The target was the terminase small subunit.

Target sequence: MSEEYSERFDQLRKNRVEVSYHKYGPARKNYKTGNVQALPSMERCIEKYNSTGNTEYLVDAANYLMFEFMYPQHPKAHFKATDSKDSAGIVGISVKEMEDLKNEQY

Starting minibinder sequence: NLSGMSPEERAELADQIDRLELDVFDAEQIYQNALEKEKNGGATPEDVEKARSIYENFQQELSELRAAQAQA

This is the structural model for those sequences.
């Protein structure tokens, strides 16, 4: 389970937020109004990763996704969990089907 | 005519250019946003000037590095 998370990645993301703060000021100032778009910047980071192999660009891409999450541009932006007990997302069965199988136990 | 770069110097120049292309993209958005806000009184002329200066400085640096790369 500890191998499903990278604390190094998280720390590098925080470090890169500090760099962004130094260059451009607080993310809130830049992204809250909607005219500065984080997703195009994220897409350019992926392109640079693809061309260079430098994982620093993945760190930056994650930060742009975080900024879009914090200050979303989509007019219908909201958070709604979609993996409920009625949706499994595993091997093509639903969460309800998985729970039904467990309760029947053979 | 111009002295050649070492392979390491060429790689470092390419890294700098790649980073500056991203910096220019971000700085351009911030500058355009400051211009739009100024139209509505949401940014001061000083805000716009600061954003412009950052954008133009990154643009100039990128142009200089690309010229150096073309000479290598």

All structures and changes in binding were predicted computationally, and none was confirmed by measurement.

## R19H and D26S

Binder R19 formed salt bridges with target E56 and D60 and lay against Y57, near the like-charged R16. Binder D26 touched target Y24 and hydrogen-bonded to S41 and Y64. The variant was predicted to associate far less readily than the starting design, and no reliable bound structure emerged. Lost polar contacts at either position could have been responsible.

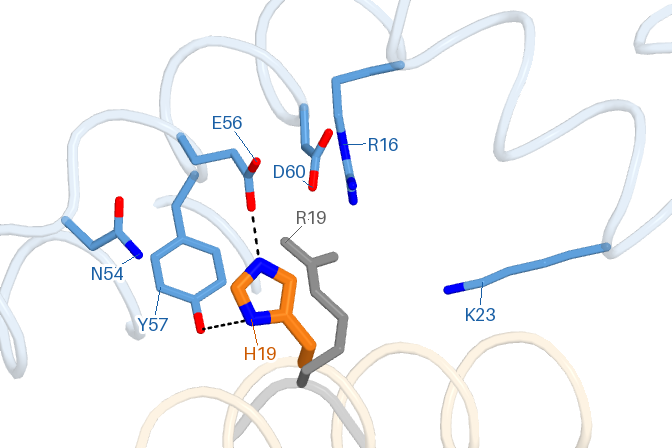
R19H near target R16, E56, Y57 and D60, with the old side chain gray, the new one orange and target residues blue. Here and below, any dashes link polar atoms that lie close in one sampled model; the text follows the consensus of the predictions, so the two can differ.

## R19E and N33S

These swaps reversed the charge facing target E56 and D60 and shortened binder N33, which hydrogen-bonded to target N35 and touched V36. Incorporating both left predicted affinity about the same, and the starting design was retained. Binder E19 paired with target R16 but sat near the like-charged E56, while binder S33 only touched target N35. The new salt bridge may have offset those lost.

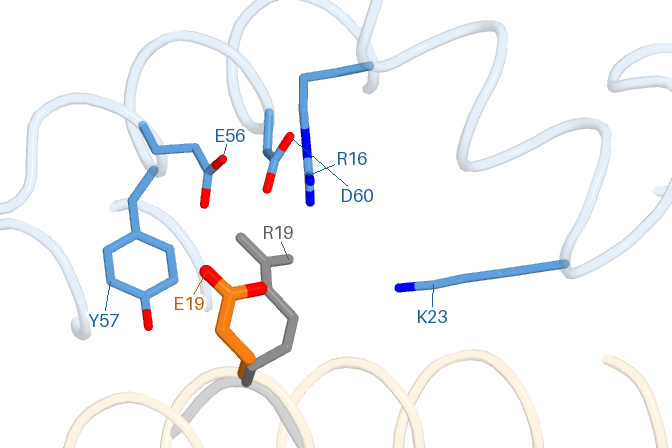
R19E near target R16, E56 and D60.

## D18N and I54L

Binder D18 formed a salt bridge with target K48, and I54, on the binder's second helix, only grazed target K23 and Y24. In this variant, the modelled hold on the target was stronger, and both swaps were carried forward. Binder N18 kept target K48 through a hydrogen bond, and binder L54 settled against target Y24. Better nonpolar contact with that ring was a plausible cause, although neither swap was tested alone.

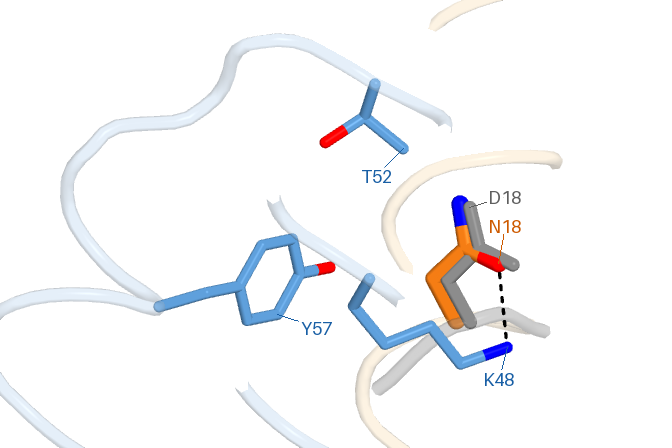
D18N near target K48, T52 and Y57.

## L22Y and K37N

Binder L22 rested against target R44, K48 and Y57, and binder K37 hydrogen-bonded to target T33 and N35. Compared with the best design so far, the swaps produced far looser predicted binding, with no dependable placement on the target. Tyrosine may have been too bulky for the leucine site, or asparagine too short to reach the target loop.

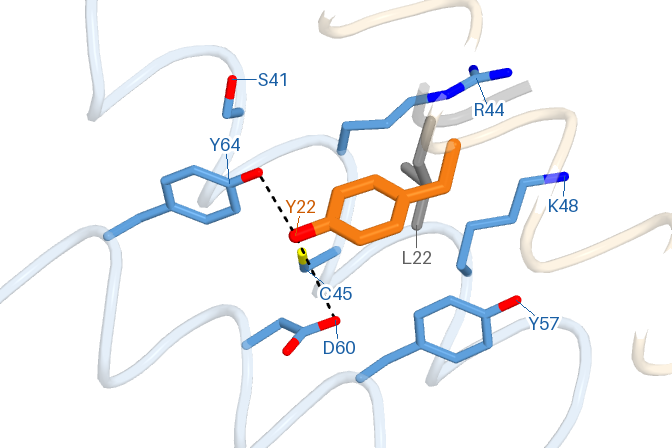
L22Y near target R44, C45, K48 and Y57.

## D23I

Binder D23, on the first helix, formed a salt bridge with target K23 and hydrogen bonds with Y24. The swap to isoleucine was computed to be strongly unfavorable, and the complex could not be modelled with confidence. This single change suggested that the position needed a polar, probably acidic, partner for the target lysine and tyrosine.

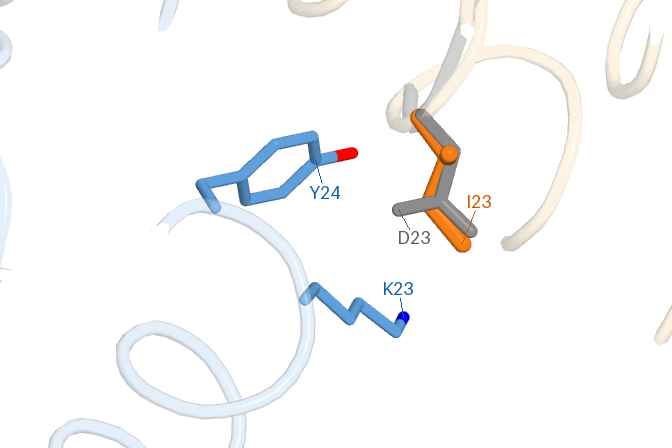
D23I laid onto the earlier design's pose, beside target K23 and Y24.

## D23W and D26F

Aromatic residues replaced two binder aspartates that together engaged target K23, Y24, S41 and Y64. The variant was expected to associate far less readily than the best design so far, and its binding mode was uncertain. The large rings probably disrupted the polar network and may also have crowded the interface.

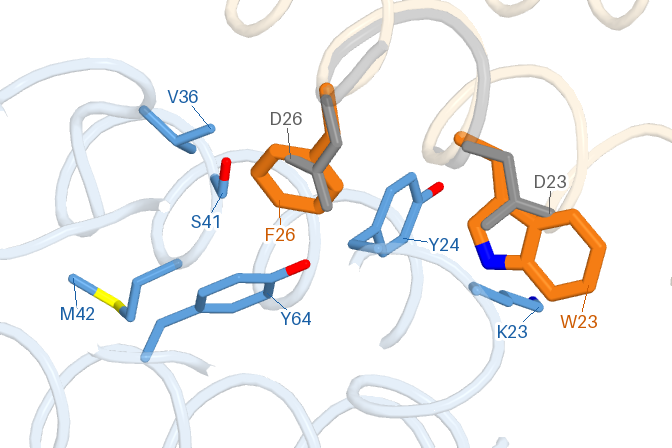
D23W and D26F laid onto the earlier design's pose, near target K23, Y24, S41 and Y64.

## D47E

Binder D47, on the second helix, had no consistent contact with the target. Incorporating glutamate was predicted to boost affinity, and the swap was carried forward. The new side chain kept the charge and reached one methylene further, but it also lacked a steady partner, so the contacts in this model did not explain the gain.

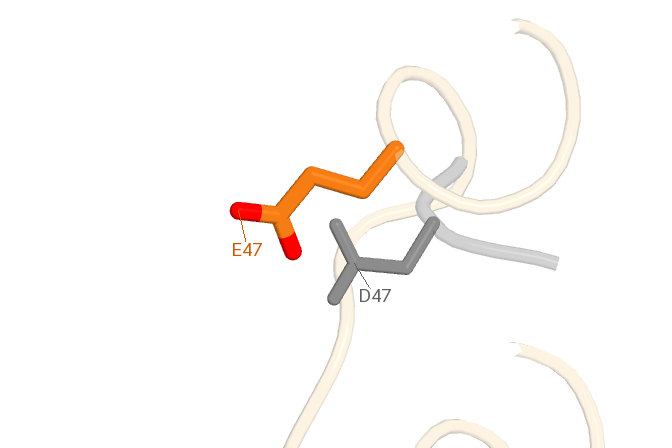
D47E, with no target residue close enough to be drawn.

## N18I and F25T

Binder N18 hydrogen-bonded to target K48, and binder F25 covered P40, S41 and R44 on a target helix. In this variant, the predicted hold on the target was far weaker, and no convincing complex formed. Isoleucine has no side-chain hydrogen-bonding group and threonine offers much less surface than phenylalanine, so both swaps may have contributed.

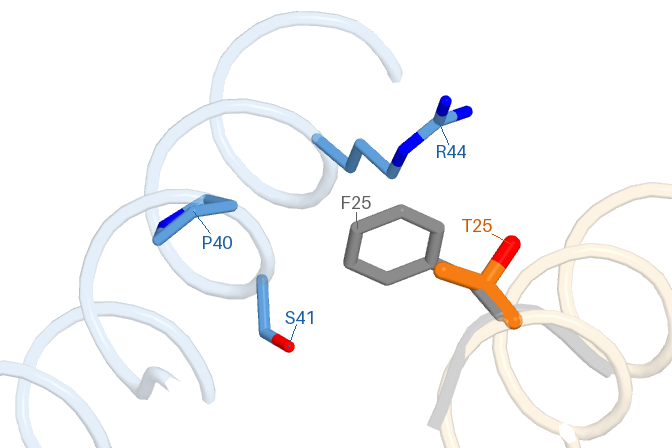
F25T laid onto the earlier design's pose, near target P40, S41 and R44.

## R19M and F58E

Binder R19 paired with target E56 and D60, and binder F58 leaned on target Y24. The swaps produced far looser computed binding than the best design so far. Binder M19 touched target Y57, while binder E58 formed a salt bridge with target K23 and a hydrogen bond with Y24. Among other shifts, target Y24 lost a hydrogen bond from binder D23 and its contact with binder D26. The new interactions apparently did not make up for those removed.

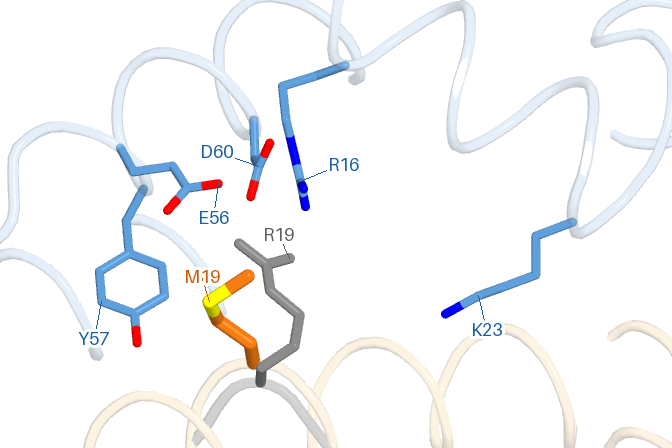
R19M near target E56, Y57 and D60.

## F58R

This swap changed only the phenylalanine on the binder's second helix that lay against target Y24. It was predicted to be unfavorable. Binder R58 found no lasting partner, although binder R19 gained contact with target Y57. The likely cost was the loss of aromatic packing on target Y24.

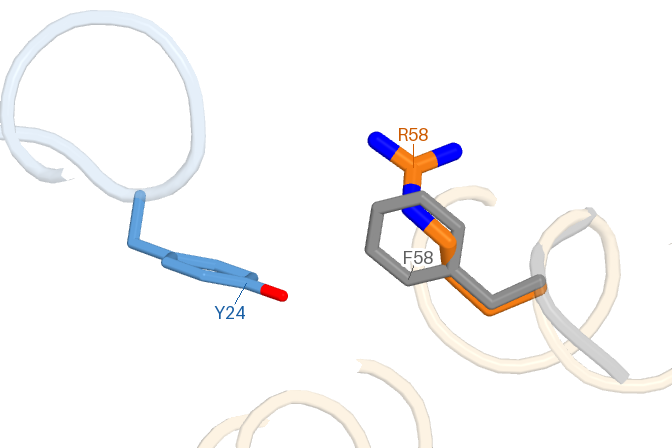
F58R beside target Y24.

## N18A and I30N

Binder N18 hydrogen-bonded to target K48, and binder I30 sat among target Y24, N30 and V36. The variant was predicted to associate far less readily than the best design so far and could not be placed reliably. A polar amide probably suited the largely nonpolar isoleucine site poorly, although the hydrogen bond removed by alanine may also have mattered.

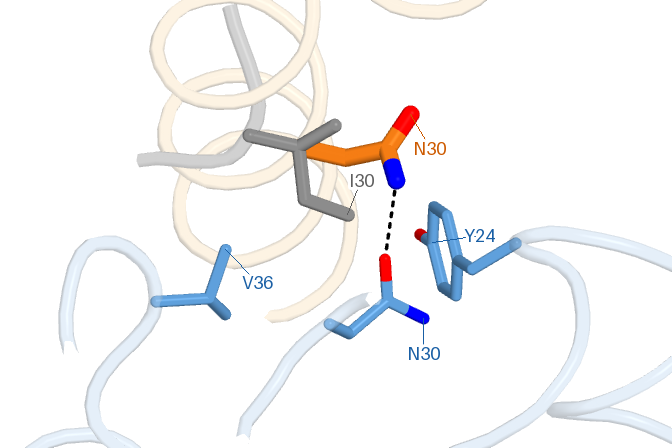
I30N near target Y24, N30 and V36.

## D23L and A27K

Binder D23 engaged target K23 and Y24, while binder A27, one helical turn along, only brushed that tyrosine. Incorporating both swaps was expected to reduce affinity sharply, and no trustworthy bound model resulted. Removing the acid and adding a lysine nearby may have turned attraction to target K23 into repulsion.

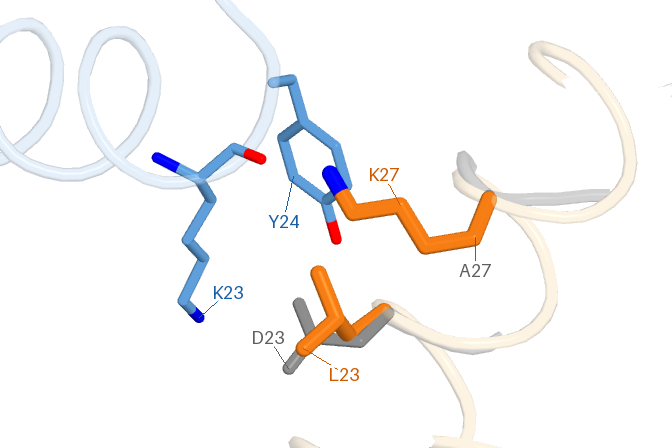
D23L and A27K laid onto the earlier design's pose, beside target K23 and Y24.

## L22E and F25Q

Binder L22 and F25 formed a nonpolar patch against target P40, S41, R44, K48 and Y57. In this variant, the modelled hold was far weaker, and the bound arrangement was unresolved. Although target R44 and K48 are positively charged, their aliphatic stems seemed to favor hydrophobic partners here over an acid and an amide.

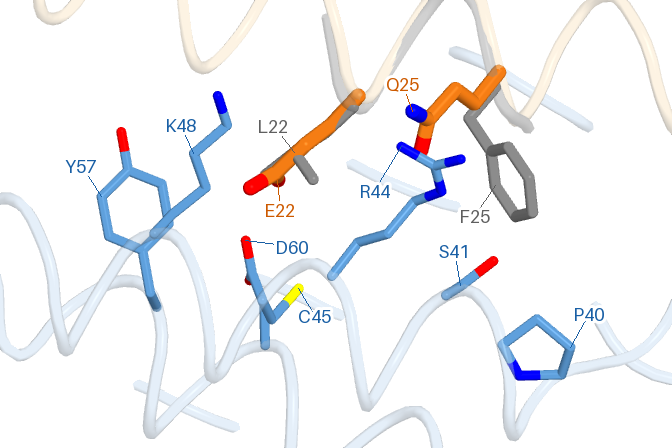
L22E and F25Q laid onto the earlier design's pose, near target P40, R44, K48 and Y57.

## D23T and K37L

Binder D23 bonded to target K23 and Y24, whereas binder K37 by now only skimmed target K29. Relative to the best design so far, the swaps produced far looser predicted binding and no well-defined complex. Loss of the aspartate was the likelier cause, given the result for D23I, but K37L was not tested separately.

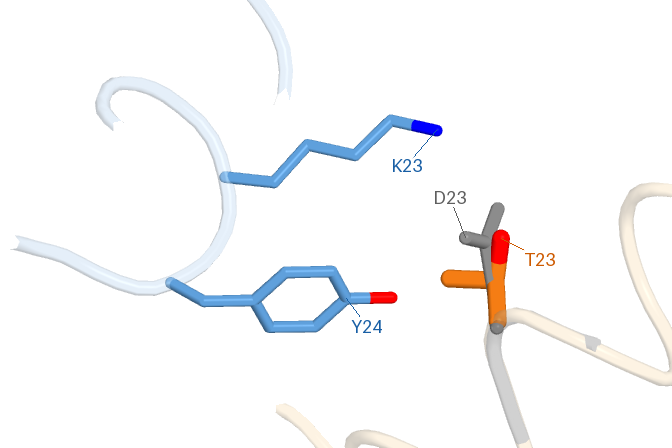
D23T laid onto the earlier design's pose, beside target K23 and Y24.

## R19W and F25N

Binder R19 bridged to target E56 and D60, and binder F25 lay across target P40, S41 and R44. The pair of swaps was computed to be highly unfavorable, leaving the binder's position uncertain. A bulky ring in a charged patch and a small amide at the aromatic site were both possible causes.

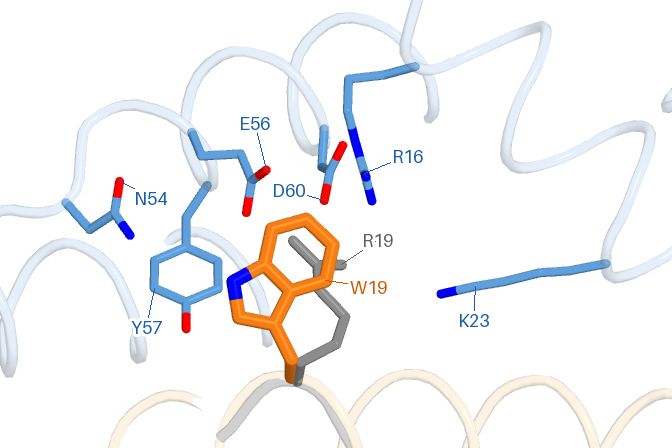
R19W laid onto the earlier design's pose, near target R16, E56, Y57 and D60.

## F25L

Leucine replaced the binder ring that spanned target P40, S41 and R44. The variant was predicted to associate less readily than the best design so far. Binder L25 reached only target R44, while binder R19 picked up contact with target Y57. Hydrophobic character alone thus appeared insufficient without the breadth of the ring.

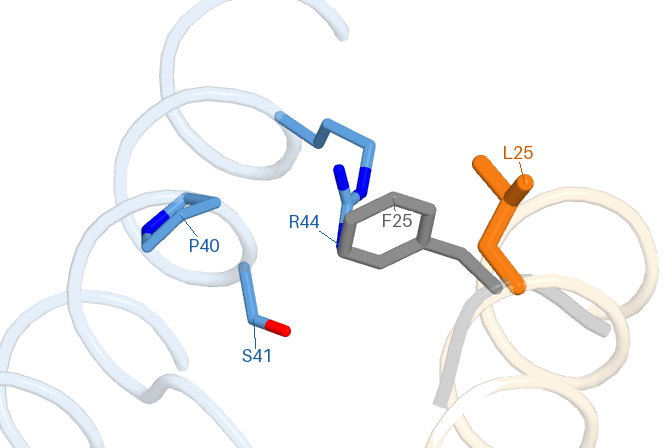
F25L near target P40, S41 and R44.

## L22M

Binder L22 fitted against target R44, K48 and Y57. Incorporating methionine was predicted to reduce affinity. The new side chain kept target R44 and K48 and gained C45 but lost Y57, which instead shared a backbone hydrogen bond with binder R19. Branched leucine probably matched this site better than the more flexible, unbranched methionine.

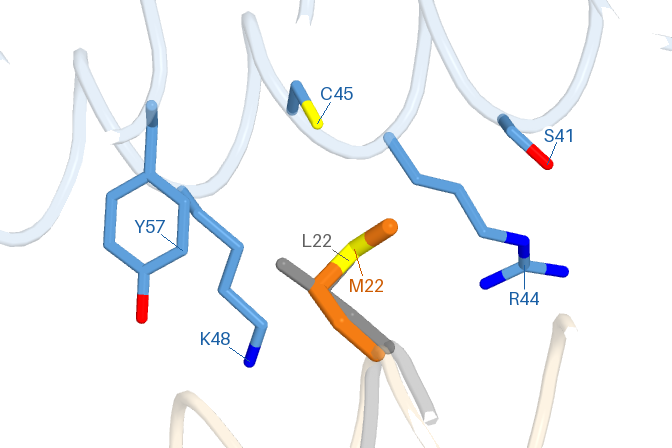
L22M near target R44, C45, K48 and Y57.

## N33S and K37Q

Binder N33 hydrogen-bonded to target N35 and touched V36, and binder K37 made marginal contact with target K29. In this variant, the predicted hold was stronger, and both swaps were carried forward. Binder S33 rested on target N35, and binder Q37 lightly touched target T33 and N35. These sparse contacts did not explain the gain, though removing a positive charge near target K29 may have helped.

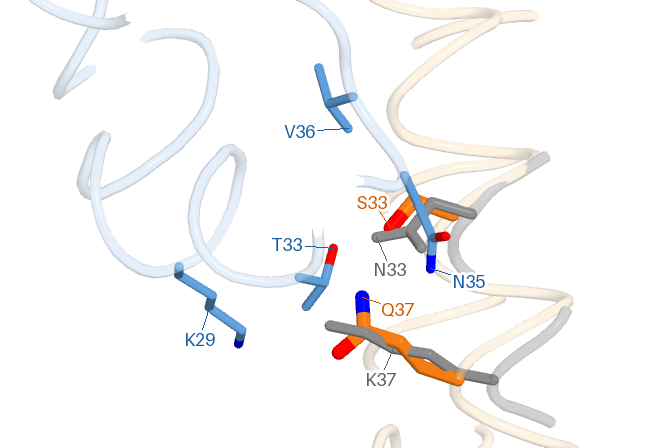
N33S and K37Q near target K29, T33, N35 and V36.

## R19D and Q29S

Binder R19 paired with target E56 and D60, while binder Q29 touched target V36 and hydrogen-bonded to the backbone of target Q37. The swaps produced far looser modelled binding than the best design so far. Binder D19 hydrogen-bonded to target Y57 but sat near the like-charged E56, without the bridge to target R16 that glutamate had made. Binder S29 scarcely reached target V36 and lost the backbone bond. Either side chain may have been too short.

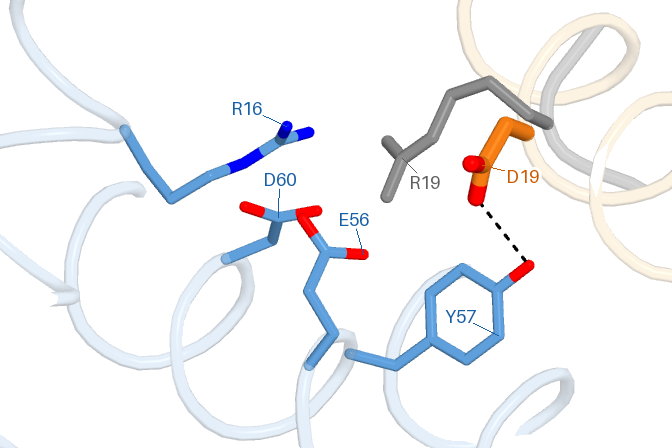
R19D near target R16, E56, Y57 and D60.

## Final design

The best design overall carried D18N, N33S, K37Q, D47E and I54L and was predicted to bind far better than the starting design. In its confidently modelled interface, binder E47 formed a salt bridge with target K29, a contact not seen when that swap was introduced.

Final sequence: NLSGMSPEERAELADQINRLELDVFDAEQIYQSALEQEKNGGATPEEVEKARSLYENFQQELSELRAAQAQA

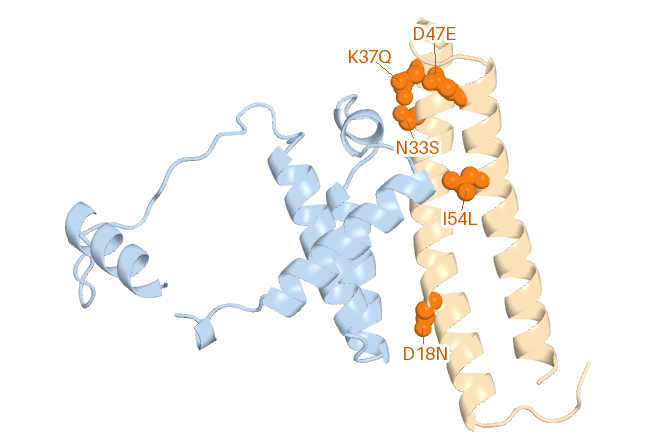
The whole final complex, with the target pale blue, the binder pale orange and side chains that differ from the start as orange spheres.

## What the predictions favored

The binder's first helix carried most of the interface. The predictions favored leucine at binder position 22, against target R44, K48 and Y57; aspartate at 23, facing target K23 and Y24; and a broad aromatic ring at 25, across target P40, S41 and R44. On the second helix, they favored phenylalanine at 58, against target Y24. Single swaps supported each of these choices, as well as glutamate over aspartate at 47.

Paired swaps gave less direct support for a small hydrogen-bonding acid at binder position 26, a long amide at 29 and hydrophobic side chains at 30 and 54. Position 19 appeared to accept a long side chain of either charge that could form a salt bridge, and neutral polar residues were compatible with predicted gains at 18, 33 and 37. The changes to avoid were removing the acid at 23, reshaping the leucine at 22, shrinking the ring at 25, and putting polar or charged groups in place of the binder's hydrophobic contacts around target Y24.